Reading the interface between a minibinder and a 4Fe-4S dicluster protein

The target was a 4Fe-4S dicluster domain-containing protein from a Synergistaceae bacterium, possibly a single domain of it: MGLFKGSTEKNVEVDSEKCRGCGACLEVCPRGALEQGEEMNSRGFTPVRAAHPEKCVRCGLCAVLCPEKAIRMRK

The starting design was an 85-residue minibinder: PDEWVQKFDDGSTITIRFDPEKGRNILSLGDKYVDYSLDNSDDDNNLIIINKKGEELIRPFDEDKIKSAKDFAEVLKDAIIEAAQ

The two are predicted to dock like this:
């Protein structure tokens, strides 16, 4: 399951199986909530991860511009 | 960057200013300002807008129509115009 305990709310999540690691979200995020991941998914891509989800301000830029629609914003 | 800017052909400009200390996004079009956030839980795509009275307004939009930054800027423009009425 997840590696983090005690994290019950996230402003941003990335679906690692949908992400192709293009990096567009990293360029647009104003807060540094996302980072290039190092682990391959089942399709051979290295997806972006929500490394610092608490920094997200839910502006939505990464989510709407993701070509794979892999990024979700939570209220 | 502390802000995100998109210019339209008619010379108008949508600006998002990111306020990390207060955790909010300030959307502006000309003299109009609102706070906003996005919620795309469970395939619902909504802009959550806070007007000057502090009222929460929910504006759905169709993610299939967003293929560029300019497409999203058009959604934001419509939302702030409606919120100002």
């Amino acid at each position: 399951m997840g590696l983090f305990k005690g994290s019950t709310e996230k402003n941003v999540e990335v679906d690692s199986e949908k992400c192709r690691g293009c990096g567009a979200c990293l360029e647009v995020c104003p807060r540094g909530a996302l980072e290039q991941g190092e682990e391959m998914n089942s399709r051979g891509f290295t997806p972006v991860r929500a490394a610092h989800p608490e920094k997200c301000v839910r502006c939505g830029l990464c989510a709407v511009l993701c070509p794979e629609k892999a990024i979700r914003m939570r209220k | 960057p502390d802000e995100w800017v998109q210019k339209f052909d008619d010379g108008s400009t949508i600006t998002i200013r990111f306020d990390p200390e207060k955790g909010r996004n300030i959307l502006s079009l000309g003299d109009k300002y609102v706070d906003y956030s996005l919620d795309n839980s469970d395939d619902d795509n909504n802009l959550i807008i806070i007007n000057k009275k502090g009222e929460e307004l929910i504006r759905p939009f169709d993610e299939d129509k967003i293929k560029s930054a300019k497409d999203f800027a058009e959604v934001l423009k419509d939302a702030i115009i409606e919120a100002a009425q």

The site combined a target loop from Val57 to Gly60, a hydrophobic helical patch around Leu61 and Val64, and a short strand from Ile71 to Met73. Around these lay the positively charged Arg31, Arg58, Lys69, Arg74 and Lys75. The binder laid its fourth strand, including Tyr36, Leu38 and Asn40, against the loop and strand, while its Trp4, Phe18, Phe61, Ile66 and Phe72 covered the helical patch.

All structures and binding outcomes here were predicted by computation, and none was measured. Each design was made from and compared with the best so far, called the reference, beginning with the starting design.

The first design, S37W/S41T, scored about level with the reference, which stayed in place. On the binder's fourth strand, Trp37 rested against target Arg58 as serine had. Binder Thr41 turned glancing contacts with target Met73 and Arg74 into hydrogen bonds, yet the pair brought no clear benefit.

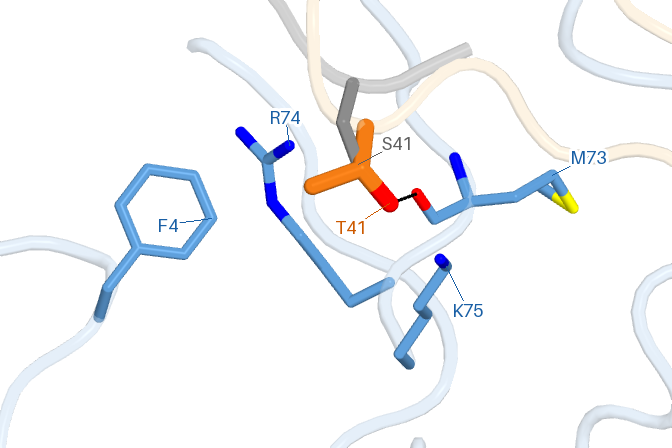
S41T, with the old side chain in gray, the new one in orange, and target Phe4, Met73, Arg74 and Lys75 in blue. In every panel, a dashed line is a polar contact in that particular model; the text goes by what most predictions agree on, which may be fewer bonds.

With I16N/F72L, predicted binding was weaker. Leu72, in the binder's helix, still met target Leu61 and Val64, and Asn16, on its second strand, touched Leu61 more fully than isoleucine had. However, the binder shifted, and its Phe18 left target Pro30, Cys59 and Leu61 for Val57. Reduced hydrophobic bulk may have changed how it sat.

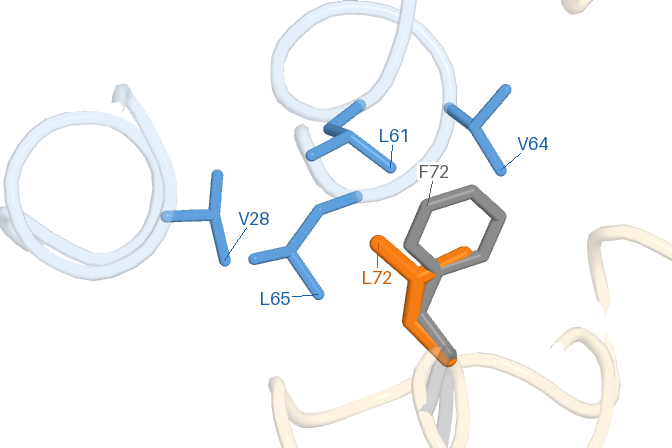
F72L near target Leu61, Val64 and Leu65, with the old binder laid onto the new pose.

E63F/F72N was far less likely to bind, by the model, which could not place it reliably. Glu63, in a binder loop, had only brushed target Lys69, whereas binder Phe72 had covered target Leu61 and Val64. A small polar asparagine probably suited that greasy patch badly, though the substitutions were not separated.

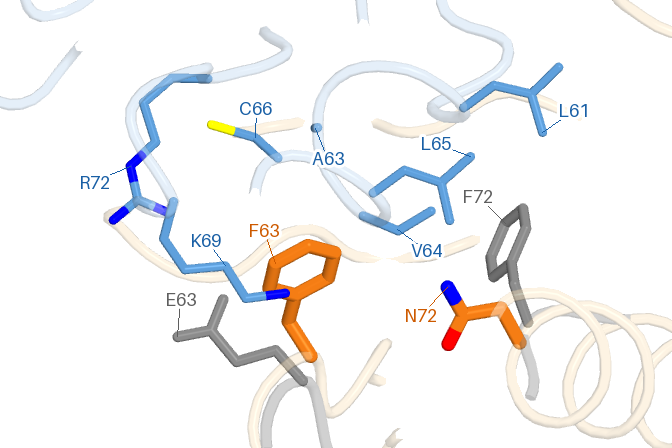
E63F/F72N laid onto the earlier pose, near target Leu61, Val64, Lys69 and Arg72.

Y36W/S41N scored below the reference. Binder Trp36 stayed against target Cys59 but lost the hydrogen bond that tyrosine's hydroxyl had made to its backbone, a plausible cost. Binder Asn41 found no lasting partner, and neighboring Asn40 lost its bond to the backbone of target Ile71.

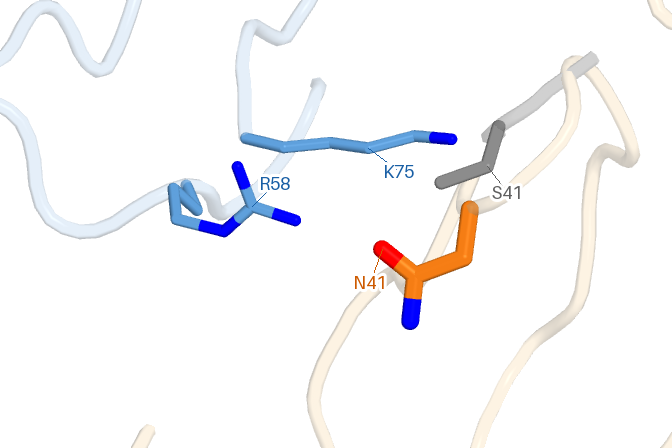
S41N near target Arg58 and Lys75, with the old binder laid onto the new pose.

N40Y/F72V was a poorer predicted binder. Binder Asn40 had hydrogen bonded to the target backbone at Ile71 and Met73, a job suited to a short amide, while tyrosine only skimmed the surface. Binder Val72 met target Leu65 instead of Leu61 and Val64, and the binder's Phe18 again moved to target Val57. Either substitution could have been responsible.

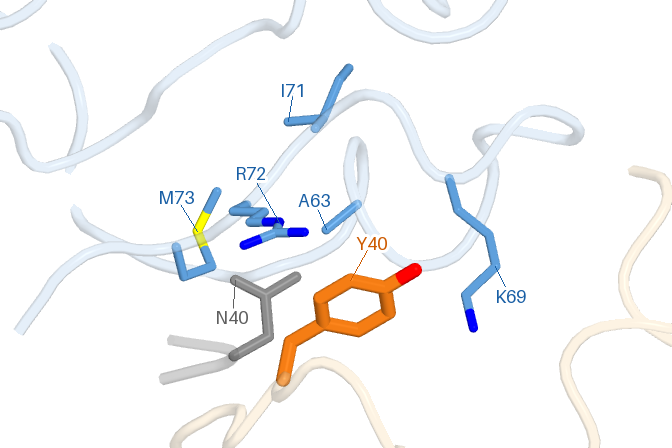
N40Y beside target Ala63, Lys69, Ile71, Arg72 and Met73.

Predicted binding was weaker for S37K/D39G. Binder Lys37 made less contact with target Arg58 than serine had, and Gly39 gave up aspartate's contact with target Lys75. The binder also shifted, displacing its Phe18. Adding a positive charge and removing a negative one may have been unfavorable beside these basic residues.

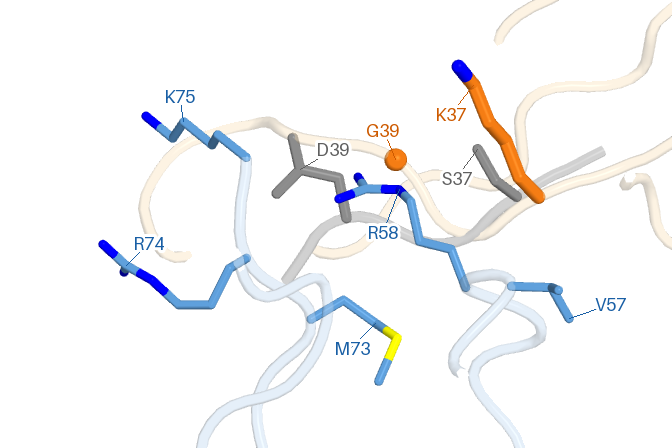
S37K/D39G beside target Arg58, Arg74 and Lys75.

L38F/F72R scored far below the reference and yielded no trustworthy complex. Binder Leu38 had made a backbone hydrogen bond with target Arg58 while its side chain lay on Gly60 and Met73. A ring there might have crowded the site, or the binder's new Arg72 might have forced a charge against target Leu61 and Val64. This design alone could not tell the two apart.

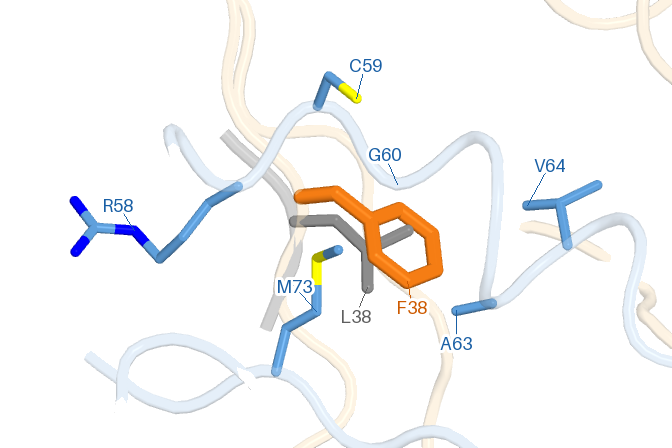
L38F among target Arg58, Gly60, Ala63, Val64 and Met73.

P20N/D39Y was a better predicted binder and became the reference, so both substitutions were carried forward. In a binder loop, Pro20 had simply leaned on target Arg31, whereas Asn20 added hydrogen bonds through both side chain and backbone. Binder Tyr39 reached target Arg58 and Arg74 as well as Lys75, perhaps because an aromatic ring lies well along long, positively charged side chains. Elsewhere, binder Asp42 and Glu63 gained salt bridges with target Arg72. Neither substitution could be credited alone.

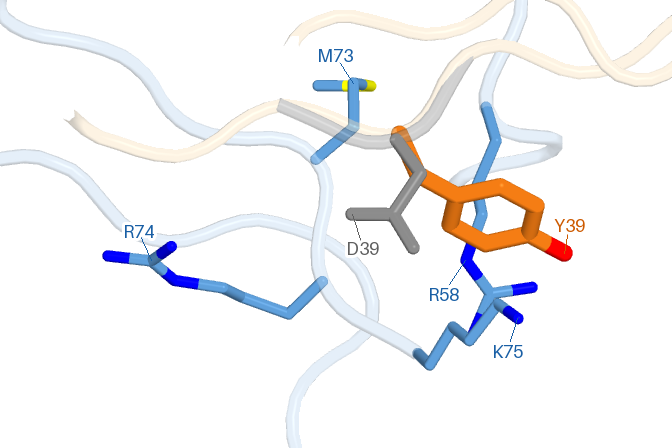
D39Y beside target Arg58, Met73, Arg74 and Lys75.

Y36A/L38V made predicted binding much weaker, and the model settled on no dependable arrangement. Alanine removed the binder ring and hydroxyl that had engaged target Cys59, and valine offered less reach toward target Gly60 and Met73. Together they probably stripped too much from the fourth strand.

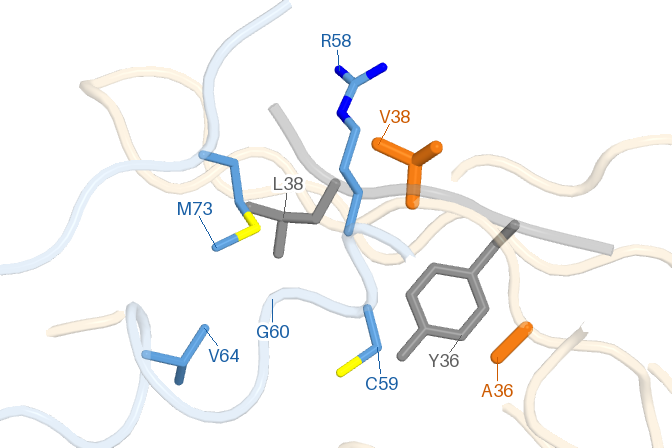
Y36A/L38V near target Arg58, Cys59, Gly60 and Met73.

By the model, F61L/F72Y was less likely to bind. Binder Tyr72 kept its contacts with target Leu61 and Val64, added Gly60, and hydrogen bonded to the Cys59 backbone. The leucine at binder loop position 61, however, nearly lost touch with target Val64. That lost packing, or the cost of burying a hydroxyl, may have outweighed the new bond.

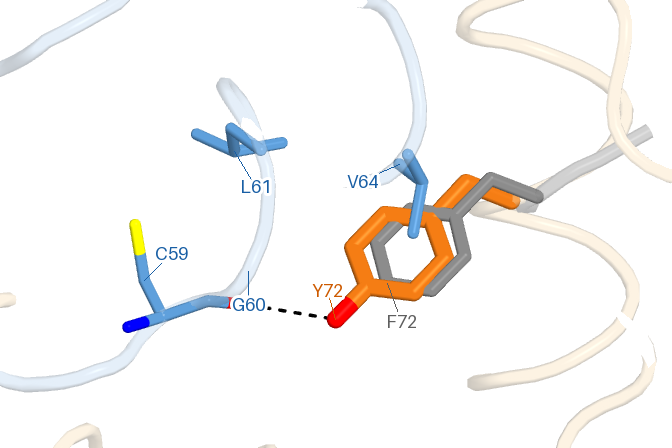
F72Y beside target Cys59, Gly60, Leu61 and Val64.

F18Y/Y36R was a much poorer predicted binder, with no reliable placement. Phe18, on the binder's second strand, had nestled among target Pro30, Cys59 and Leu61, largely nonpolar surroundings for an added hydroxyl. Binder Arg36 replaced the tyrosine that held target Cys59 and brought positive charge to a basic site. Either change could have hurt.

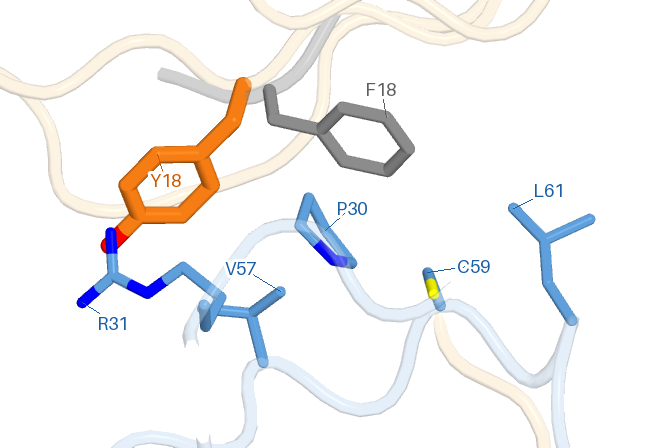
F18Y laid onto the earlier pose, near target Pro30, Cys59 and Leu61.

N25R/Y39H scored far below the reference, and its position on the target was uncertain. Asn25, on the binder's third strand, had touched target Val57 and Cys59 and bonded to the Val57 backbone. Arginine was probably too long and too positive for that role, while histidine at binder position 39 offered a smaller ring to target Arg58, Arg74 and Lys75.

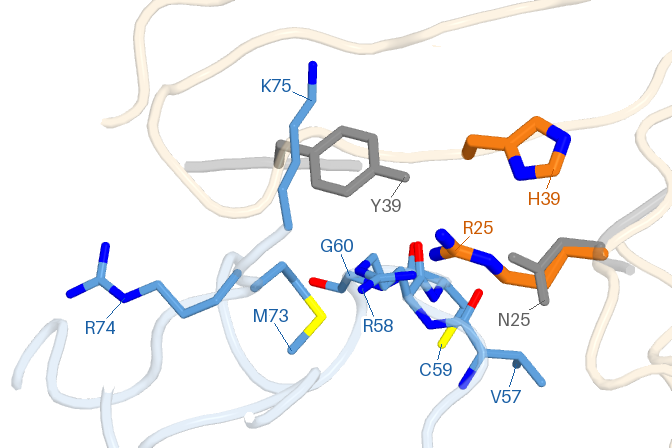
N25R/Y39H laid onto the earlier pose, near target Val57, Arg58, Arg74 and Lys75.

For I16A/D19R, predicted binding was far weaker and no convincing complex emerged. The contacts did not explain this: on the binder's second strand, Ile16 had only grazed target Leu61, and Asp19 had no consistent partner. Poorer packing within the binder or its more positive charge might have mattered.

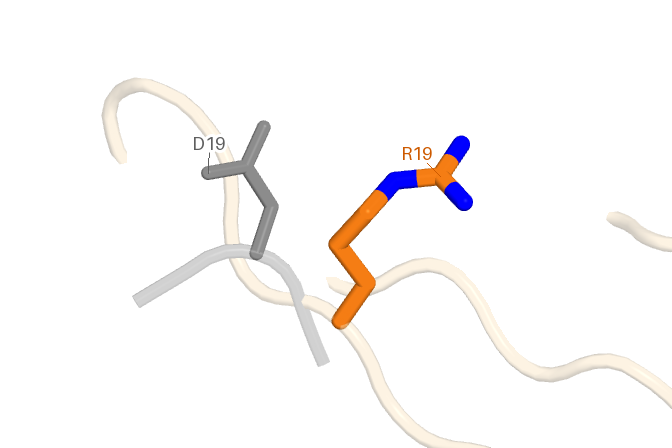
D19R, with no target residue close enough to be drawn.

L38W/E63G was much less likely to bind, by the model. Binder Trp38 kept the backbone bond to target Arg58 and reached Ala63 and Val64 in addition to Gly60 and Met73, but binder Phe61 lost its hold on that valine. Binder Gly63 gave up glutamate's salt bridge with target Arg72. The large indole may have crowded its neighbors, or glycine may have loosened the loop.

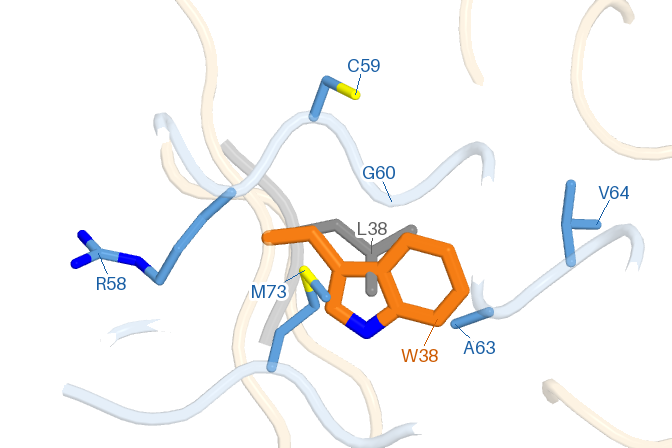
L38W among target Arg58, Gly60, Ala63, Val64 and Met73.

With L38F/E63S, predicted binding was stronger, and this design became the reference. Binder Phe38 reached the same target residues as tryptophan had, including Ala63 and Val64, but this time binder Phe61 kept its contact. Binder Ser63 lost the salt bridge with target Arg72, while neighboring Asp64 gained one with target Lys69. Phenylalanine plausibly filled the hydrophobic space without crowding it, although serine may also have contributed. In hindsight, F72R was the likelier problem in L38F/F72R.

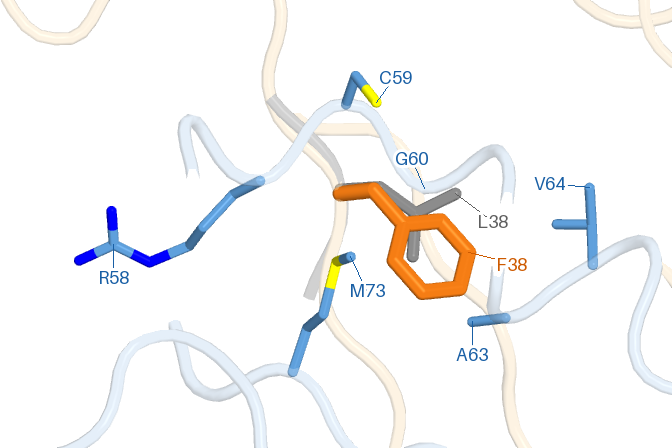
L38F beside target Arg58, Gly60, Ala63, Val64 and Met73.

S37K/N40Y scored far below the new reference. The binder's fourth strand appeared to slide by two residues: its Tyr40 took over the backbone bond to target Arg58, and its Phe38 replaced Tyr36 on target Cys59. Binder Lys37 had no stable contact. Losing asparagine's bonds to target Ile71 and Met73 may have freed the strand to move.

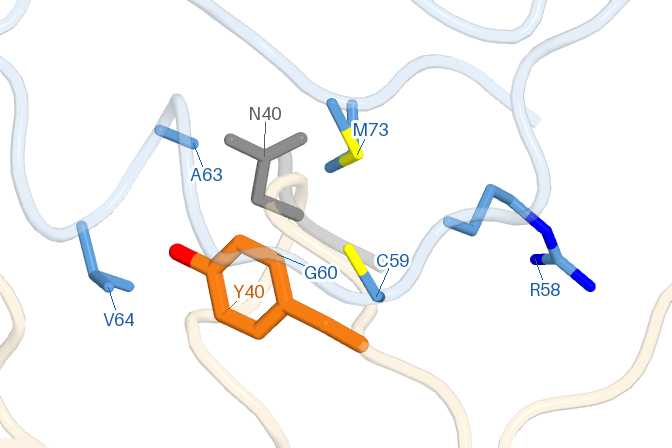
N40Y near target Arg58, Gly60, Val64 and Met73, with the old binder laid onto the new pose.

E56G/F72Y was a far poorer predicted binder. Position 56, on the binder's sixth strand, had no persistent target contact before or after. Binder Tyr72 again bonded to the backbone of target Cys59, but now the binder shifted, its Tyr36 left that cysteine, and its Asn40 paired with target Arg58. The new hydroxyl may have competed with Tyr36, though F72Y had not displaced it earlier, so glycine may also have weakened the sheet.

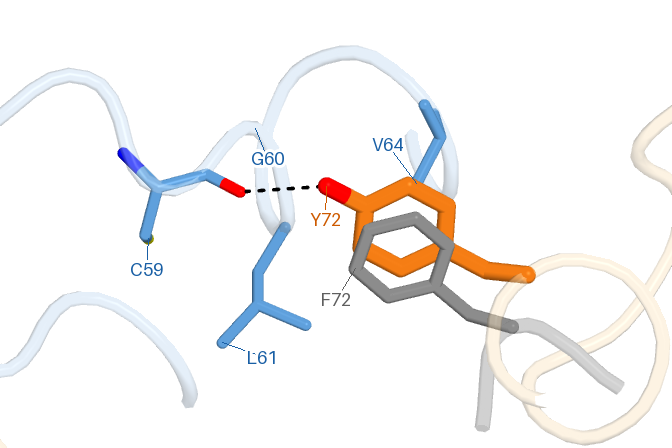
F72Y near target Cys59, Gly60, Leu61 and Val64.

Y36F/N40L gave much weaker predicted binding. Both substitutions removed polar groups that had bonded to the target backbone. Binder Phe36 lost contact, its neighbor Phe38 moved onto target Cys59, and binder Leu40 paired with target Arg58. This repeated slide suggested that those hydrogen bonds had helped to keep the strand aligned.

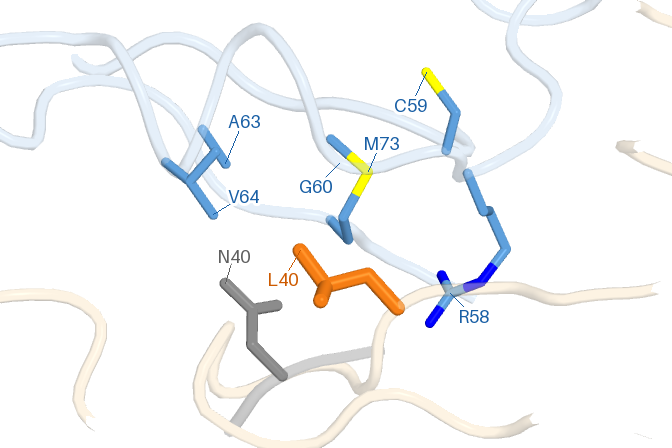
N40L near target Arg58, Gly60 and Met73, with the old binder laid onto the new pose.

The best design overall carried P20N/L38F/D39Y/E63S. It was a far better predicted binder than the start, with a confidently modelled interface: PDEWVQKFDDGSTITIRFDNEKGRNILSLGDKYVDYSFYNSDDDNNLIIINKKGEELIRPFDSDKIKSAKDFAEVLKDAIIEAAQ

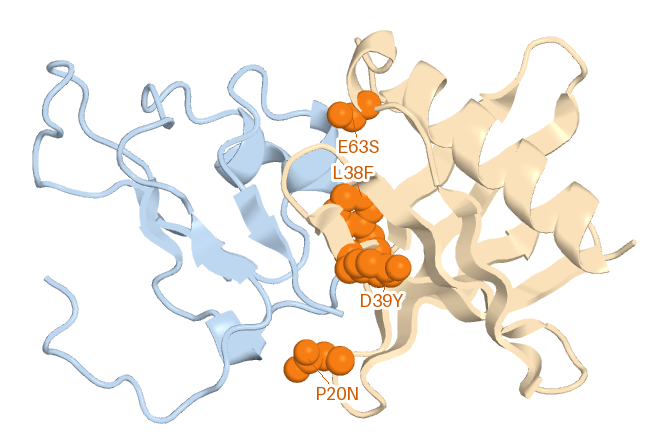
The final complex, with the target in pale blue, the binder in pale orange, and side chains that differ from the start as orange spheres.

For this target, the predictions favored a binder strand held in register by polar side chains of the right reach. Binder Tyr36 bonded to the target backbone at Cys59, and binder Asn40 did so at Ile71 and Met73, supported by binder Asn25 at target Val57 and Arg58. Every design that replaced one of these three scored lower, though always alongside another substitution. At binder position 38, the best design used phenylalanine to cover target Gly60, Ala63, Val64 and Met73, whereas designs with valine or tryptophan fared much worse.

Over target Leu61 and Val64, the predictions favored a large hydrophobic cover, supplied by binder Trp4, Phe18, Phe61, Ile66 and Phe72. No design that replaced Phe72 matched its reference. The target's basic rim was met by binder Asn20 at Arg31, by the ring of binder Tyr39 along Arg74 and Lys75, and by the binder's acidic Asp42 and Asp64 opposite Arg72 and Lys69.

The model disfavored designs that added lysine or arginine, introduced glycine, or made the hydrophobic cover smaller or more polar. Extra contacts alone were no guarantee: the favored designs added theirs while keeping the fourth strand aligned and the aromatic cover intact.